The target is the ATP synthase F1 complex delta/epsilon subunit N-terminal domain-containing protein from Candidatus Acetothermia bacterium.

Target sequence: MFQAVELEIIACDRVVFSAEVESISTRTPEGWLGILPHHAPAAFALGDAPLRIRTAEGERSFRVKNGIVQVSPMKVAILVDEIEEEHAP

Starting minibinder sequence: SHKKIMLQHLRLLYKIAREFKKSKDPKKRKAYARNFRKILKHLRELNEGKFAYPGEPLPPKPGKPPEGEDYFYLSEEQIKELEELVKD

Modelled complex:
Amino acid sequence: MFQAVELEIIACDRVVFSAEVESISTRTPEGWLGILPHHAPAAFALGDAPLRIRTAEGERSFRVKNGIVQVSPMKVAILVDEIEEEHAP
Amino acid sequence: SHKKIMLQHLRLLYKIAREFKKSKDPKKRKAYARNFRKILKHLRELNEGKFAYPGEPLPPKPGKPPEGEDYFYLSEEQIKELEELVKD
């Protein structure tokens, strides 16, 4: 059993995702960013970027547009203009 | 930068407020207001200067937040004005 972090993904009119996750990874203009439990407080701007979320049940993948990642010790919030979940073919 | 991220939060808040004011569907209006308030809560945390940003000094401990060209803060009055944008 590993530690988890609470993740909330918020679009204008809905909460797209709200659950505990094992890890979050995305690409910023500076490179790949991985977020694990107890990450230090930080905020990152995202452009048009992939977003991967690993849960105990597997990996989910999204594509976000004009997002913000806001990390606190207990919770990560991802605020987006647009988001689509990508499914494996 | 702190300033860029604050401005992105504000852009989202005003976008949601516009959709809130345009919508005639009570369920959508409630959803917009709820998400507005969630995003505003995150803006308040950022406004306190507690977050690290790429290429910038670490935020200080509680007390006066960093100042400079790359930083942008709102007053409590400005935050209250934002809260009013989604009240019926």

All structures and changes in binding here are computed, not measured.

Trial 1 makes two swaps in helix 2 of the starting binder, our template: A31R and I39A. A31 grazes target C12 and D13, while I39 rests against target I10 and L79. The variant is predicted to bind about equally well, so the template stays. R31 hydrogen-bonds to the backbone of target D13, while A39 hardly reaches target L79. A gain and a loss may cancel.

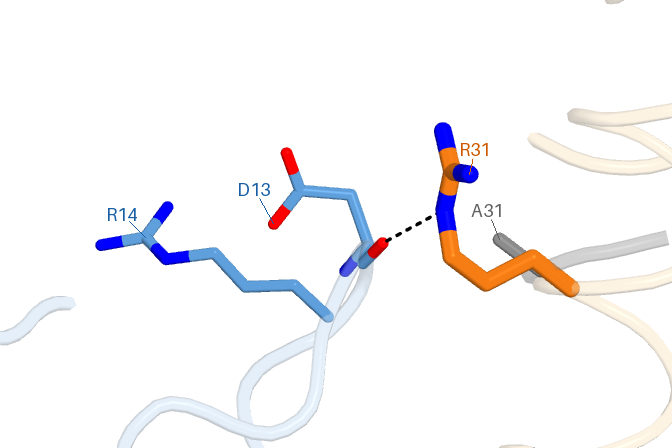
A31R beside target D13 and R14, with the old side chain gray, the new one orange and target residues blue. Dashes in these pictures mark polar contacts in a single prediction; the text goes by what most predictions agree on, which may be fewer bonds.

Trial 2 combines I5S and R11V in helix 1 with Y53E in a loop. I5 lies against target A43 and F44, R11 forms a salt bridge with target D81, and Y53 touches target A43. The variant is expected to lose affinity and is dropped. S5 and E53 only skim the target, and V11 makes no lasting contact. Losing hydrophobic packing, the charge pair, or both could explain this.

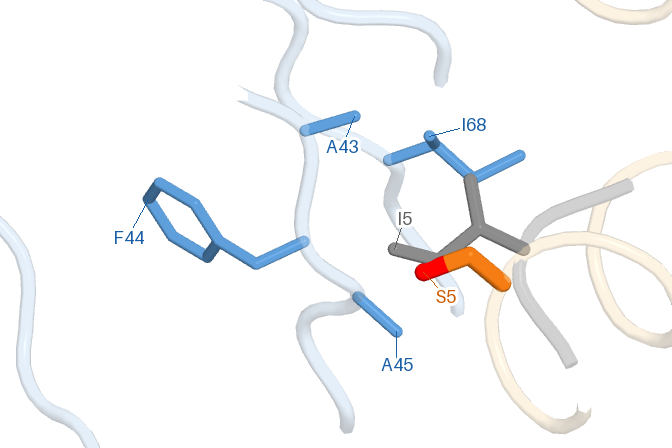
I5S beside target A43, F44, A45 and I68.

Trial 3 pairs I16L in helix 1 with E45T in helix 2. I16 touches target C12, and E45 grazes target Q70. In this binder, the pair reduces predicted binding and is set aside. L16 keeps its contact. Target Q70 gains hydrogen bonds from binder T45 and H42 but loses the one from H9. Binder N35 and A52 also lose bonds to the backbones of target R14 and P41, so the cost may be spread across the interface.

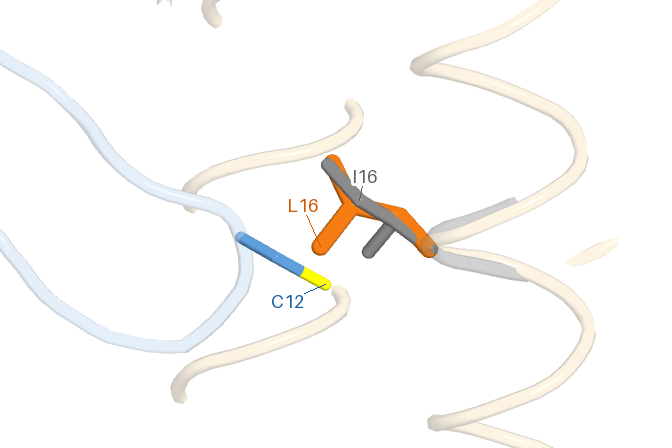
I16L beside target C12.

Trial 4 tries R11E, N35Y and E45Q. R11 pairs with target D81, and E45 brushes target Q70. N35, in helix 2, touches target I10 and hydrogen-bonds to the target backbone at A11, C12 and R14. Modeling suggests that these swaps greatly loosen binding, so the template stands. The variant cannot be placed reliably, leaving its contacts unknown. Plausibly, E11 repels target D81, or tyrosine cannot fit where asparagine's small amide meets the backbone.

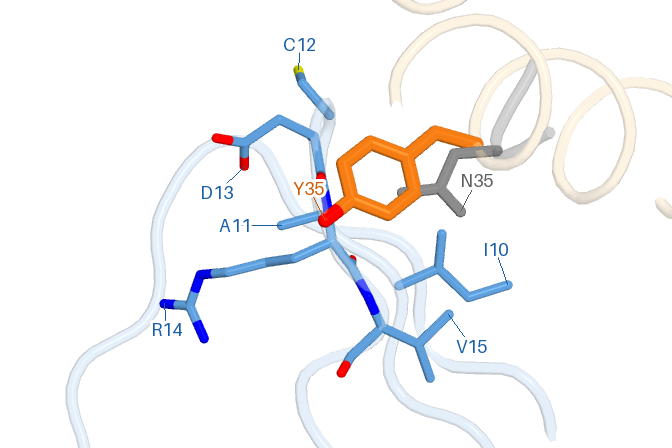
N35Y, overlaid on the template's pose, beside target I10 through V15.

Trial 5 makes K15Y in helix 1, Y32R in helix 2 and F51W in a loop. K15 touches target C12 and pairs with target D81, Y32 covers target C12 and D13, and F51 nestles among target P41, A42, Q70 and V71. This mutant looks like a step backward in the prediction and is dropped. The binder sits differently, with Y15 on target A45, R32 paired with target D81, and W51 on target P41 and P73. The original side chains probably help set its orientation.

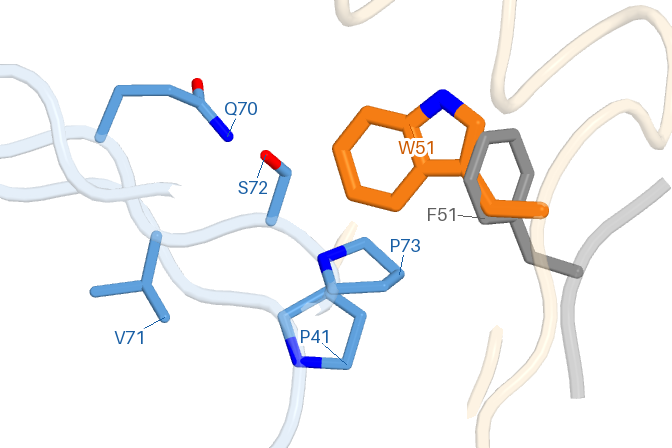
F51W, with the template overlaid on the variant's pose, beside target P41 and Q70 through P73.

Trial 6 combines I5L, K15F and A52M. I5 contacts target A43 and F44, and K15 pairs with target D81. In the loop, A52 bonds backbone to backbone with target P41 and A43. Adding these swaps is predicted to make binding much weaker, and the template stays. No trustworthy arrangement emerges, so contacts cannot explain the result. Phenylalanine cannot replace lysine's salt bridge, but any of the swaps could contribute.

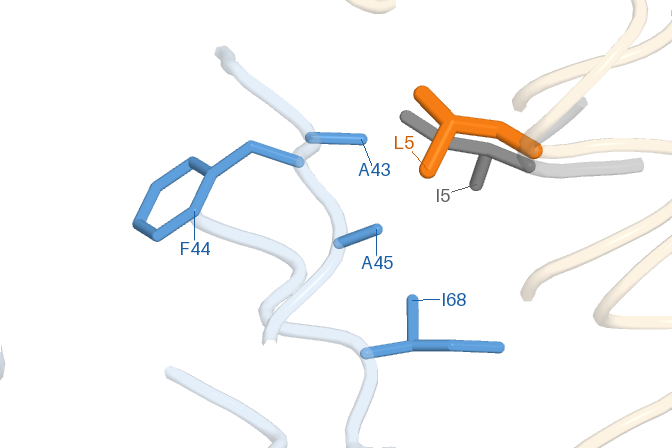
I5L beside target A43, F44, A45 and I68.

Trial 7 pairs Q8L with A31I. Q8, in helix 1, leans on target I68, while A31 grazes target C12 and D13. The variant is predicted to bind better and becomes the template. L8 still meets target I68, I31 settles against target D13, and binder H42 gains contact with target L79, although N35 loses its bond to target R14. Burying more hydrophobic surface probably helps, though neither swap can be credited alone.

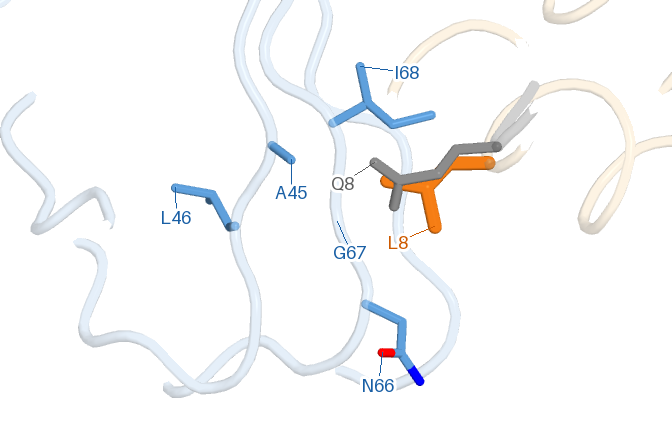
Q8L beside target A45, L46, N66, G67 and I68.

Trial 8 tries L8T and A52P. L8 touches target I68, and the backbone of A52 bonds to target P41 and A43. The variant is expected to lose affinity and is not kept. T8 still reaches target I68, but P52 only skims the target here, and binder H9 loses its contact with target L79 and its bond to target Q70. Threonine's smaller hydrophobic surface or the lost bonds may be responsible.

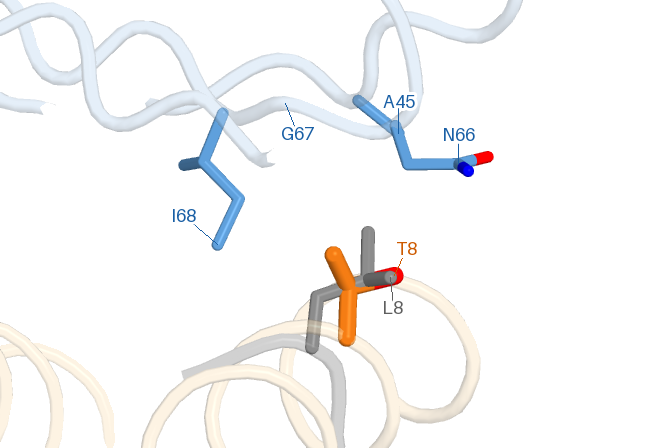
L8T beside target A45, N66, G67 and I68.

Trial 9 makes H9F, Y53T and E69K. H9, in helix 1, lies on target I68 and L79 and hydrogen-bonds to target Q70. Of the loop residues, Y53 touches target A43 and E69 has no regular partner. In this binder, the swaps boost predicted binding, and all enter the template. F9 keeps the packing without the hydrogen bond, T53 grazes target A43, and K69 stays free. Binder L8 and P54 now reach target A45 and E30, respectively, while helix 2 loses contacts with target Q70. Phenylalanine may suit the hydrophobic patch better than histidine.

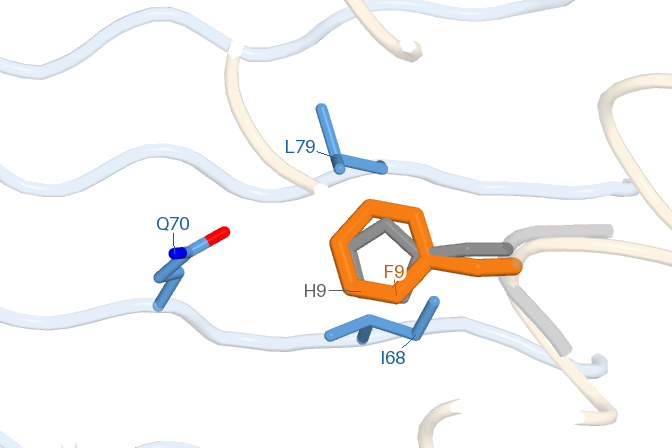
H9F beside target I68, Q70 and L79.

Trial 10 pairs H42Q and E45G in helix 2. H42 rests on target A77 and L79 and bonds through its backbone to target Q70, which E45 just brushes. The modeled complex suggests little change in binding, so the template stays. Q42 keeps the backbone bond and the contact with target L79, while G45 makes no stable contact. Neither original side chain seems essential here.

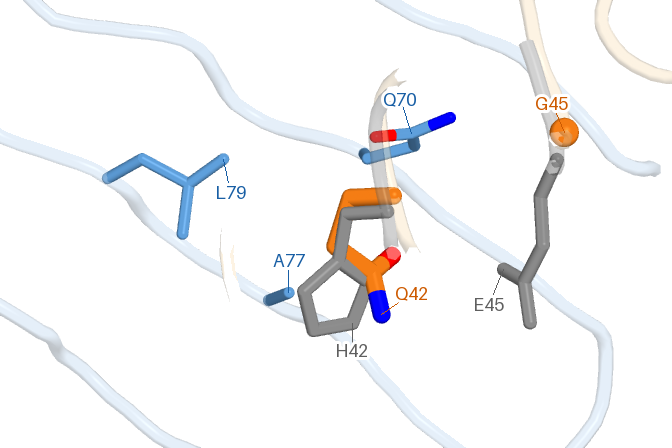
H42Q and E45G beside target Q70, A77 and L79.

Trial 11 combines L46F with A52P. L46, in helix 2, hardly reaches target A43 and Q70, and A52 bonds to the backbone of target P41 and A43. The mutant looks like an improvement in the prediction and becomes the template. F46 presses on target A43, and P52 keeps a backbone bond to that residue. Binder K15 adds a hydrogen bond to the backbone of target D81, and H42 adds one to target Q70. The larger ring may fill a gap. Given trial 8, proline's effect may depend on the surrounding sequence.

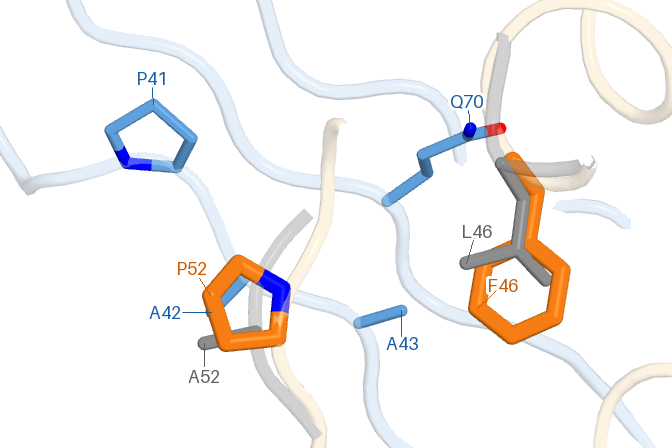
A52P and L46F beside target P41, A42, A43 and Q70.

Trial 12 tries F9N, E45L and E81K. F9 covers target I68 and L79, while binder E45 and E81, the latter in helix 3, have no lasting target contact. Adding these swaps should weaken binding, by the prediction, so they are dropped. N9 keeps only target I68, L45 and K81 stay unengaged, and binder L8, K15 and H42 lose some packing. Replacing the ring with a small polar group is the likeliest cause.

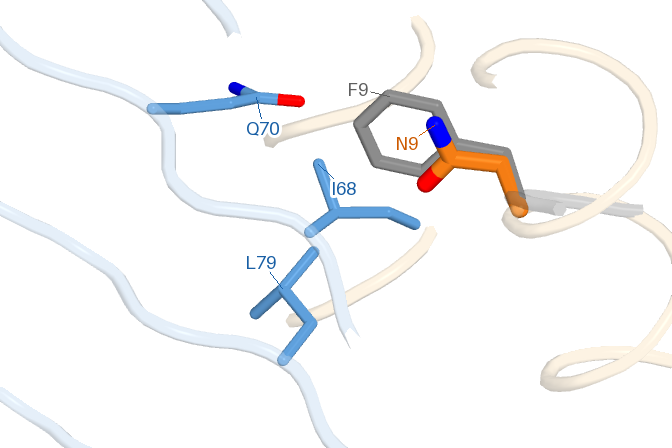
F9N beside target I68, Q70 and L79.

Trial 13 makes I39Y and F46R. I39 sits against target I10 and L79, and F46 against target A43. The variant is predicted to bind worse, and the template stands. Y39 retains the packing and adds hydrogen bonds to the backbone of target I10 and V80, but R46 only grazes target A43 and Q70. Losing the ring at 46, or accommodating one at 39, may outweigh the new bonds.

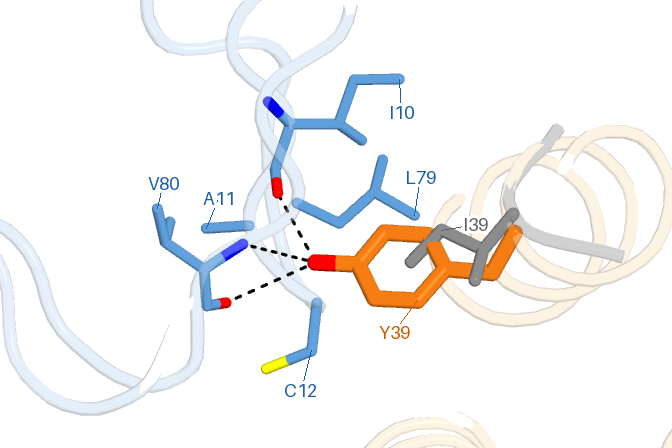
I39Y beside target I10, A11, C12, L79 and V80.

Trial 14 pairs R11L with L12Y in helix 1. R11 forms its salt bridge with target D81, and L12 lies along target L79, V80 and D81. The variant is expected to lose affinity and is set aside. Y12 adds hydrogen bonds to the target backbone at N66, I68 and L79, but L11 scarcely reaches target D81, and binder I5 and L8 leave target A45. The missing charge or tyrosine's bulk could be the cost.

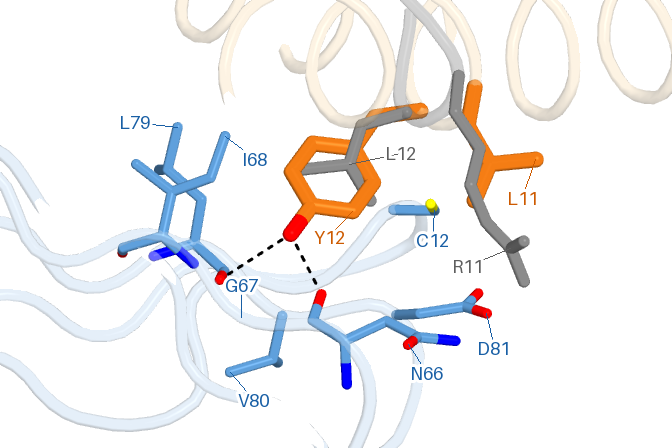
L12Y and R11L beside target N66, I68, L79, V80 and D81.

Trial 15 tries R11K and E19K in helix 1. R11 pairs with target D81, while E19 has no steady partner. In this binder, the swaps barely alter predicted binding, so the template stays. K11 preserves the salt bridge and K19 brushes target C12, though K15 loses its bond to the target backbone. Either positive side chain appears to serve at position 11.

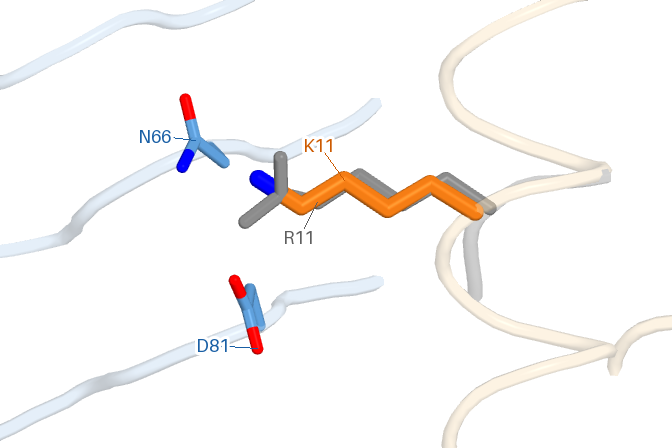
R11K beside target N66 and D81.

Trial 16 combines F9Y and E19L. F9 rests on target I68 and L79, and E19 is unengaged. The modeled complex suggests about the same binding, and the template is retained. Y9 keeps the packing, and L19 grazes target C12. Target Q70 gains hydrogen bonds from binder Y9 and E45 but loses those from H42. The ring probably matters more than which residue bonds to that glutamine.

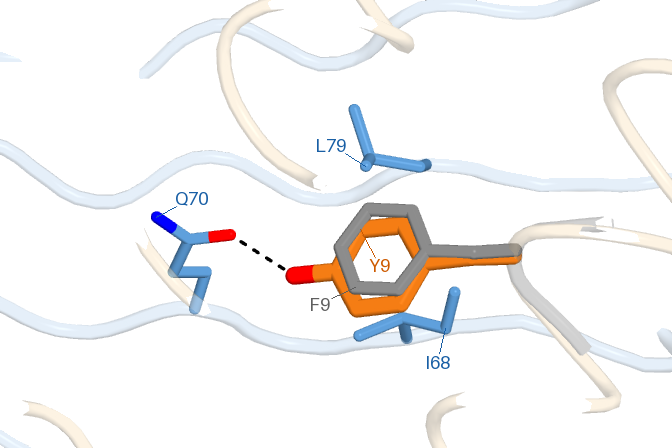
F9Y beside target I68, Q70 and L79.

The best design is the template from trial 11, carrying Q8L, H9F, A31I, L46F, A52P, Y53T and E69K. It is predicted to bind far better than the start, with a confidently modeled interface.

Final sequence: SHKKIMLLFLRLLYKIAREFKKSKDPKKRKIYARNFRKILKHLREFNEGKFPTPGEPLPPKPGKPPEGKDYFYLSEEQIKELEELVKD

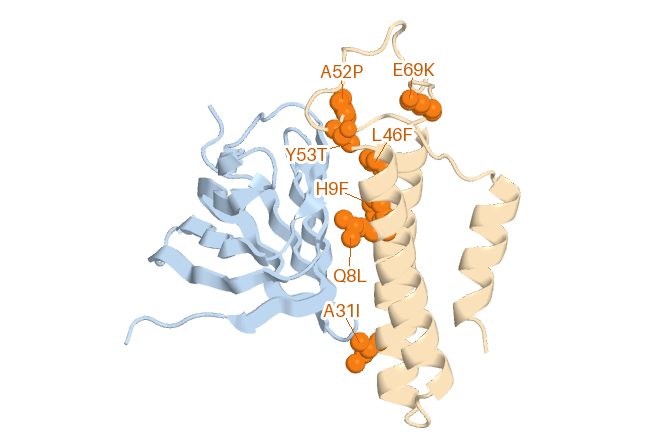
The final complex, with the target pale blue, the binder pale orange and side chains that differ from the start as orange spheres.

The predictions favor hydrophobic cover over the target's strands, although swaps always came in groups, so individual roles are inferred. Binder I5, L8, L12 and I39, with phenylalanine or tyrosine at 9, cover target I10, A43 to A45, I68 and L79. Binder F46 and F51 extend that cover around target P41 to A43, where the backbone of position 52 also bonds, while I31 and Y32 meet target D13.

The favored polar features are positive side chains at binder 11 and 15, facing target D81, and asparagine at 35 against the target backbone. Binder K38 pairs with target E8 but was never varied, while positions 19 and 42 appear tolerant. The predictions argue against removing the charges near target D81, putting small polar residues at binder 5, 8 or 9, and choosing bulky tyrosines at 12, 35 or 39, even where they add hydrogen bonds.